# Fitting a nanobody to a helix and loop of a HAD domain protein

How does a binder cover a surface where aromatic rings sit among amides and lysines? Rings tend to favor burial, while polar groups need water or hydrogen-bond partners. A helix and its flanking loops pose this problem on the target, a HAD domain-containing protein from Candidatus Methylopumilus planktonicus.

Target sequence: MKAKYLFLDFDGVLHSSLCADNDRFSKVNLLSQAFISSPCQIIISSSWRFQFTLDQMKKMLPVNISNLIIDVTGDAITAEYARYFEIKQWLTNKQKPFADWMAIDDSVNEFPPDCPNLIATKSSQGITKDQIIELKQWLD

Starting nanobody: QVQLQESGGGLVQAGGSLRLSCAASGSIGRRYVVTWYRQAPGKQREWVATMLSPRLINYASSVEGRFTLSRDNAKNTVYLQMNSLKPEDTAVYYCNLQDEDGSYWGQGTQVTVSS

Co-folded model of the target and the binder:
Amino acid sequence: MKAKYLFLDFDGVLHSSLCADNDRFSKVNLLSQAFISSPCQIIISSSWRFQFTLDQMKKMLPVNISNLIIDVTGDAITAEYARYFEIKQWLTNKQKPFADWMAIDDSVNEFPPDCPNLIATKSSQGITKDQIIELKQWLD
Amino acid sequence: QVQLQESGGGLVQAGGSLRLSCAASGSIGRRYVVTWYRQAPGKQREWVATMLSPRLINYASSVEGRFTLSRDNAKNTVYLQMNSLKPEDTAVYYCNLQDEDGSYWGQGTQVTVSS
Repeated sequence: MKAKYLFLDFDGVLHSSLCADNDRFSKVNLLSQAFISSPCQIIISSSWRFQFTLDQMKKMLPVNISNLIIDVTGDAITAEYARYFEIKQWLTNKQKPFADWMAIDDSVNEFPPDCPNLIATKSSQGITKDQIIELKQWLD
Repeated sequence: QVQLQESGGGLVQAGGSLRLSCAASGSIGRRYVVTWYRQAPGKQREWVATMLSPRLINYASSVEGRFTLSRDNAKNTVYLQMNSLKPEDTAVYYCNLQDEDGSYWGQGTQVTVSS
């Protein structure tokens, strides 16, 4: 049984990037449904990692998600496809460069074109049931 | 058993160039990631560059524009071309190769840049 790694963005994923403060994390309950029978290990790839500690971010999330969170990605990389490189560098540093992984992210231009490891959201919506279907297919 | 051999280090004056090689002997997987690190005396090991694939390469800001990774598939060898060398580049340079089966290290090669 091989571990599955999910790289999770916040803005444009767990809520609309245009949302009011009161609507932050409005999509979290939709996301948590995917993990009921098929858990994975979550790494936070969000820029929130530069403003908050791992423990602070875990406290912002419901326990069934925060219990799956094991780490954050490292320092920002200034490069083409920066988010993809940040993810791959984390995997390489853990000596798992070819592990089974997916990202949920709205910043499509930060990944290579047609990246098979990206579940893309629209920034204005965050995750929808369509992305949950993609996520569940990967978790199966 | 995979063995890595770094070579190409030496003494060079500031502004000069060196090309480091990391040659793999033995059976490596079809996909692999190569990372170069360097370590100056008394300092922590510093990340230099990572080649995720021949077209997906990232460099530390301190070396970007001066160093270039490439690979020769026929020779199972990765090259680090180092141009416009500075005294601050003085270090032992280490090559790490990771495939699906493991992580492999070379012994290191000394680069010394005199002012």

All structures and binding effects described here are computed, and none is measured. Numbering runs sequentially along each chain and follows no antibody scheme. Each design makes one replacement in the incumbent, the best design so far, and is compared with it.

## CDR1 and CDR3 beside the target loop

The binder's Y32, in CDR1, only grazes target F98. What does Y32I do by trading the ring for a branched aliphatic side chain?

Result: Computed binding is essentially unchanged, and the starting design stays the incumbent. I32 also grazes F98, and binder V33 gains contact with that ring. The tyrosine appears dispensable.

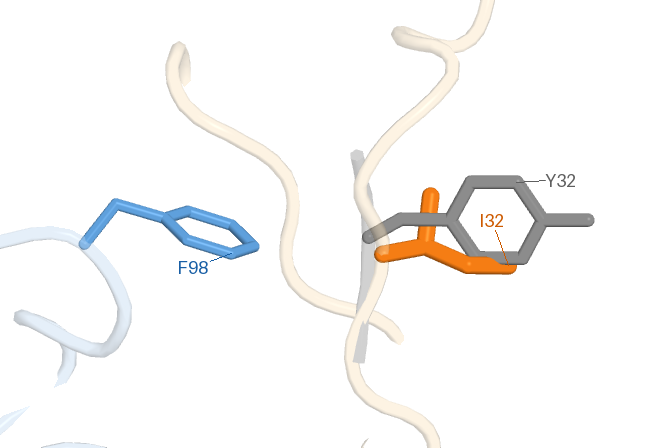
Y32I is shown near target F98, with the old side chain gray, the new one orange and the target residue blue. These views use one predicted model apiece and draw its polar contacts as dashes; a bond that most other predictions lack is treated as absent in the text.

In CDR3, binder D99 also makes only slight contact with target F98. How does the nonpolar replacement D99L fare?

Result: It comes out behind in the prediction and is dropped. The model cannot place this nanobody reliably, so contacts offer no explanation. The aspartate may help shape CDR3.

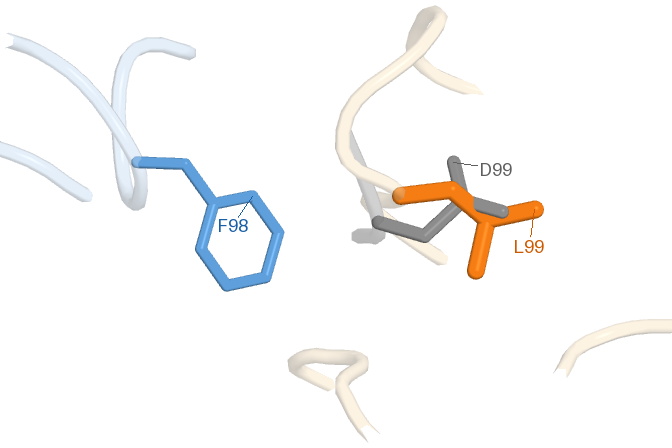
D99L is shown with target F98.

Back at binder Y32, on the fringe of target F98, what happens with Y32L?

Result: Predicted affinity decreases, and Y32 stays. The binding geometry is too uncertain to interpret. Since isoleucine is tolerated, losing the ring is unlikely to be the whole cause, and leucine's particular shape may matter.

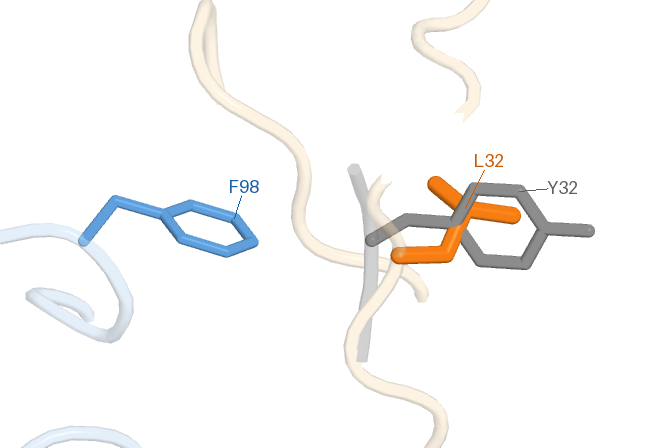
Y32L is shown with target F98.

Binder S103, in CDR3, brushes target Q95. What follows when S103T keeps the hydroxyl and adds a methyl group?

Result: The replacement is predicted to be deleterious and is set aside. No dependable arrangement of the complex emerges. Branching next to the backbone might disturb CDR3, though no contact shows this.

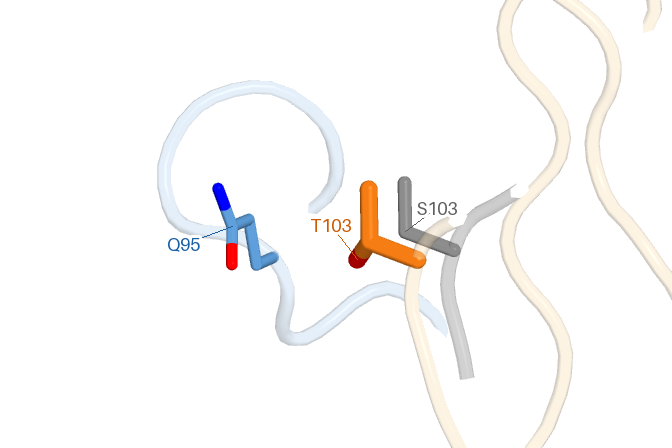
S103T is shown with target Q95.

## CDR2 and its neighbors along the target helix

Binder T50, in CDR2, forms a hydrogen bond with Q89 on the target helix. What is the effect of T50L, whose side chain is larger and nonpolar?

Result: Computed binding goes up, and this design becomes the incumbent. L50 rests against Q89, while binder V33 gains contact with target F98 and binder Y37 forms a hydrogen bond to target N93. Nonpolar packing may be worth more here than the original hydrogen bond, for which water competes.

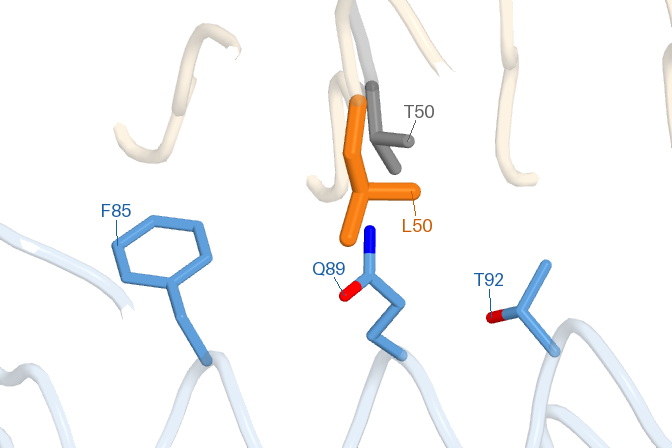
T50L is shown with target F85, Q89 and T92.

With L50 in place, binder I57 in CDR2 lies at the edge of target F85. How does introducing a negative charge with I57D play out?

Result: This design is a poorer predicted binder and is discarded. D57 remains just as marginal to F85, so direct contacts do not explain the loss.

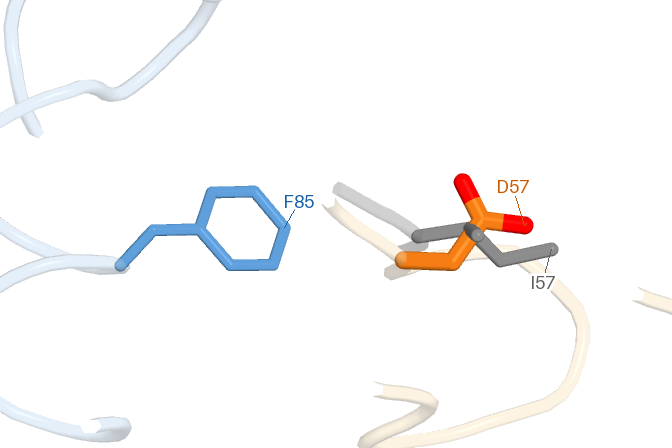
I57D is shown with target F85.

Binder S53, also in CDR2, has no consistent contact with the target. Does S53T make a difference?

Result: It is predicted to be neutral, and the incumbent stands. T53 likewise finds no steady partner. Binder L56 gains target P112 but loses F85, binder W47 leaves target Q89, and the bond from binder Y37 to target N93 disappears. These shifts apparently add up to little.

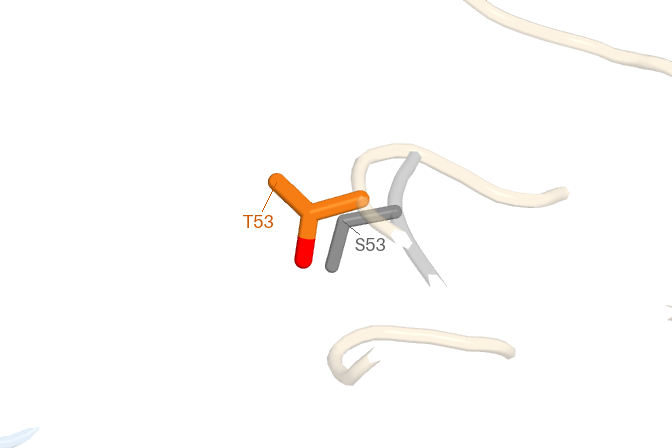
S53T is shown with no target residue close enough to be drawn.

Binder I57 only skims target F85. What if I57Y puts an aromatic ring there?

Result: Computed binding goes down, so I57 is retained. The tyrosine still only skims F85, and binder S103 loses contact with target Q95. With both aspartate and tyrosine behind, isoleucine may be supporting the nanobody's own structure, as β-branched residues often do in strands.

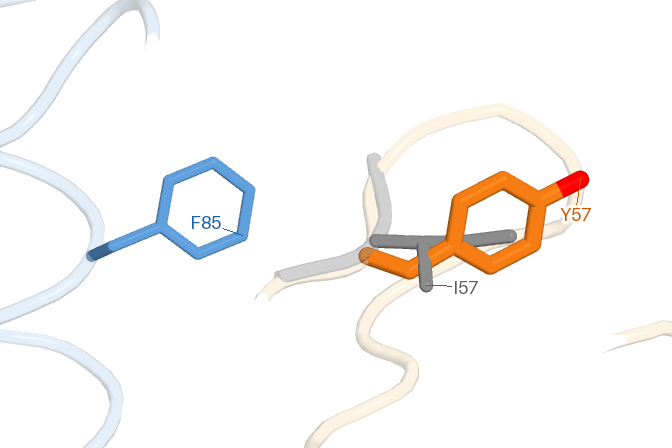
I57Y is shown with target F85.

Binder T35, in CDR1, lightly touches T92 on the target helix. What comes of T35H, with its longer reach and polar ring?

Result: Predicted affinity stays about level, and the replacement is not kept. H35 lies against T92 and hydrogen-bonds to it, but binder Y37 loses its bond to target N93 and binder Q98 loses contact with target Q95. The gains and losses may cancel.

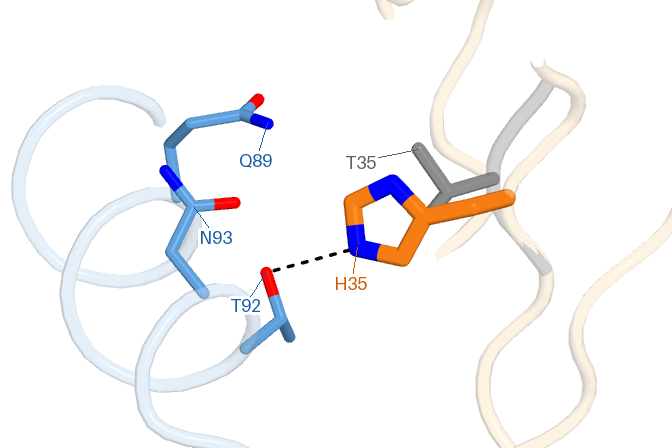
T35H is shown with target Q89, T92 and N93.

Binder L52, in CDR2, sits against Y84, F85 and K88 of the target helix. How does shortening it by one carbon, in L52V, affect the design?

Result: The design comes out ahead in the prediction, so V52 joins L50 in the incumbent. Valine keeps the same partners. Binder L50 now reaches target K88 and binder L56 reaches target Y84 and P112, although binder Y37 loses its bond to target N93. The smaller side chain plausibly lets CDR2 settle more snugly.

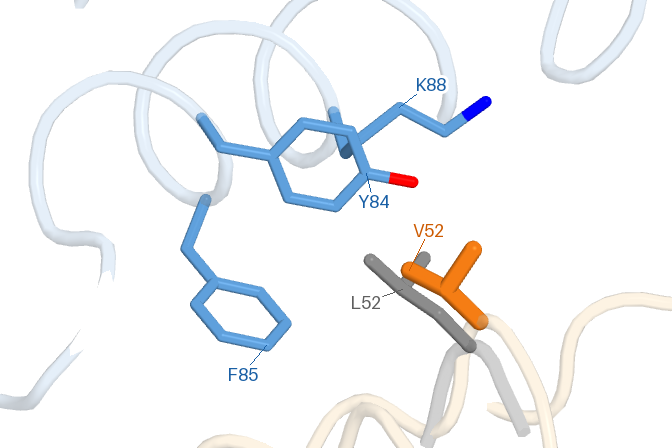
L52V is shown with target Y84, F85 and K88.

## CDR1 against target F98

Binder R31 lies against the ring of target F98. How does a purely hydrocarbon side chain, in R31L, compare?

Result: Predicted affinity decreases, and R31 stays. L31 still meets F98, so the mere presence of that contact does not explain the difference.

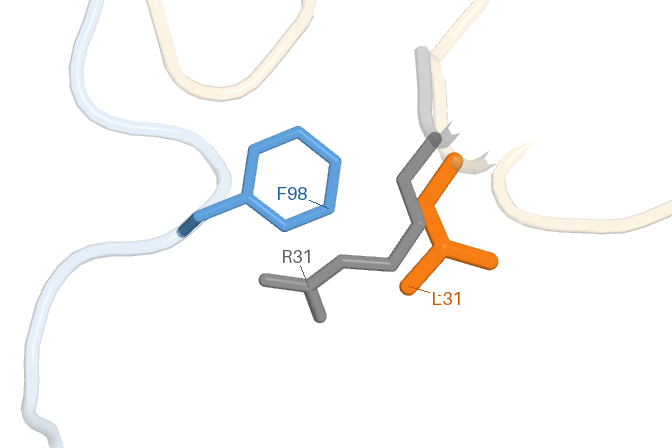
R31L is shown with target F98.

What about R31F, which offers target F98 another ring in place of the binder's arginine?

Result: This is a far poorer predicted binder, and it is not adopted. F31 does contact F98, but pairing aromatic residues seems no substitute for what arginine supplies.

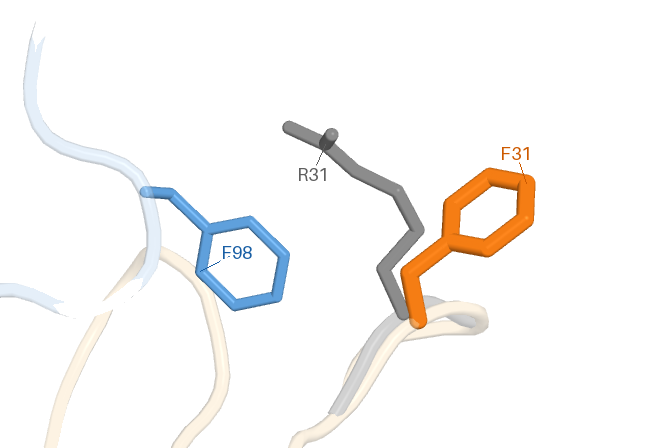
R31F is shown with target F98.

Methionine is long and flexible like the binder arginine beside target F98, but uncharged. Where does R31M land?

Result: Computed binding goes down sharply, leaving the incumbent in place. M31 also keeps the F98 contact. All three replacements remove a positive charge, suggesting a role for a cation–π interaction or broader electrostatics. The contacts do not explain why leucine costs less.

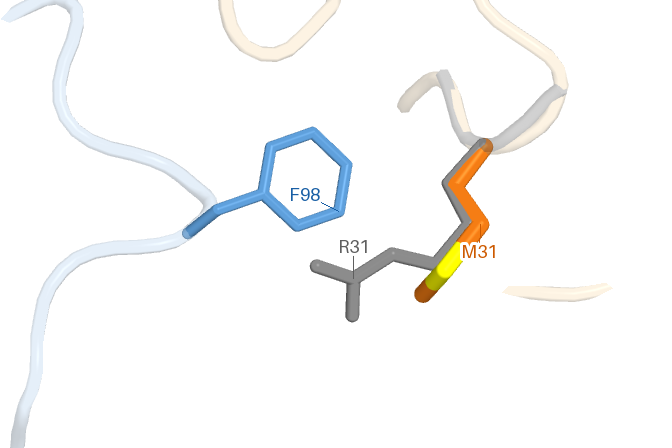
R31M is shown with target F98.

## Around target F85 and F98

Binder N58, in CDR2, leans on target F85 and hydrogen-bonds to target Q89. What happens when N58A reduces the side chain to a methyl group?

Result: Predicted affinity increases greatly, and the incumbent now carries A58 alongside L50 and V52. Alanine keeps the F85 contact without the hydrogen bond. Binder W47 gains target I77 and binder Q98 adds packing against target T92, while binder L50 loses target K88. The amide may have crowded the interface, or cost more to strip of water than its bond repaid.

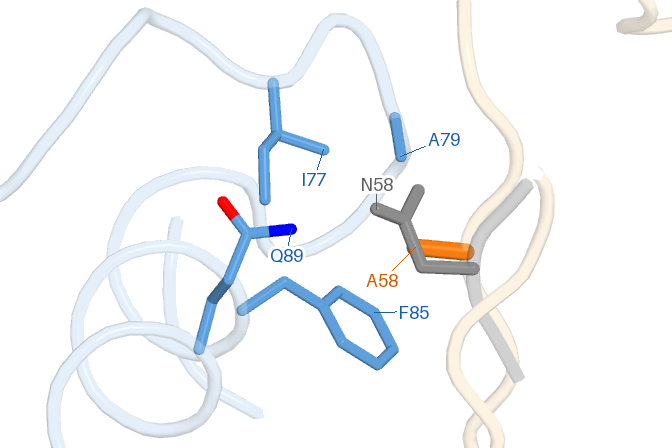
N58A is shown with target I77, A79, F85 and Q89.

Binder Y32 still has only glancing contact with target F98. What does removing its hydroxyl with Y32F do?

Result: The replacement is predicted to be neutral and is not carried forward. F32 touches F98 just as lightly, suggesting that the hydroxyl contributes little.

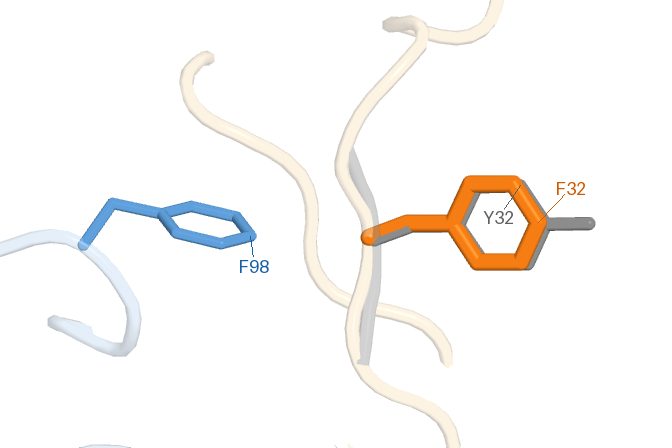
Y32F is shown with target F98.

## The whole interface

The best design is T50L/L52V/N58A. It is a far better predicted binder than the starting nanobody, and its interface is modelled with confidence.

Final sequence: QVQLQESGGGLVQAGGSLRLSCAASGSIGRRYVVTWYRQAPGKQREWVALMVSPRLIAYASSVEGRFTLSRDNAKNTVYLQMNSLKPEDTAVYYCNLQDEDGSYWGQGTQVTVSS

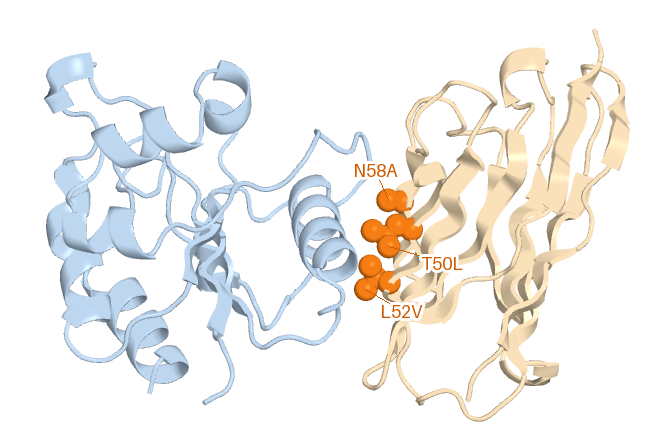
The final complex is shown with the target pale blue, the binder pale orange and the side chains of T50L/L52V/N58A as orange spheres.

The predictions favor a compact, nonpolar CDR2 face against the target helix. That means leucine at binder position 50 against target Q89, valine at 52 against Y84, F85 and K88, and alanine at 58 against F85. Binder L56 extends this face to target Y81, Y84, F85 and P112, and binder W47, in the framework, covers target I77 and Q89. Fit appears to count for more here than hydrogen bonds to Q89.

At the target loop, the predictions favor arginine at binder position 31 against F98. Binder V33, Q98, E100 and S103 complete the cover over target Q95, P97 and F98, with Q98 also bonding to the backbone of target T92. Of these four, only S103 is varied, and serine is preferred to threonine.

The predictions argue against hydrophobic substitutes for binder R31, aspartate or tyrosine at 57, and leucine at 32 or 99. A position that hardly contacts this target is not necessarily free to change.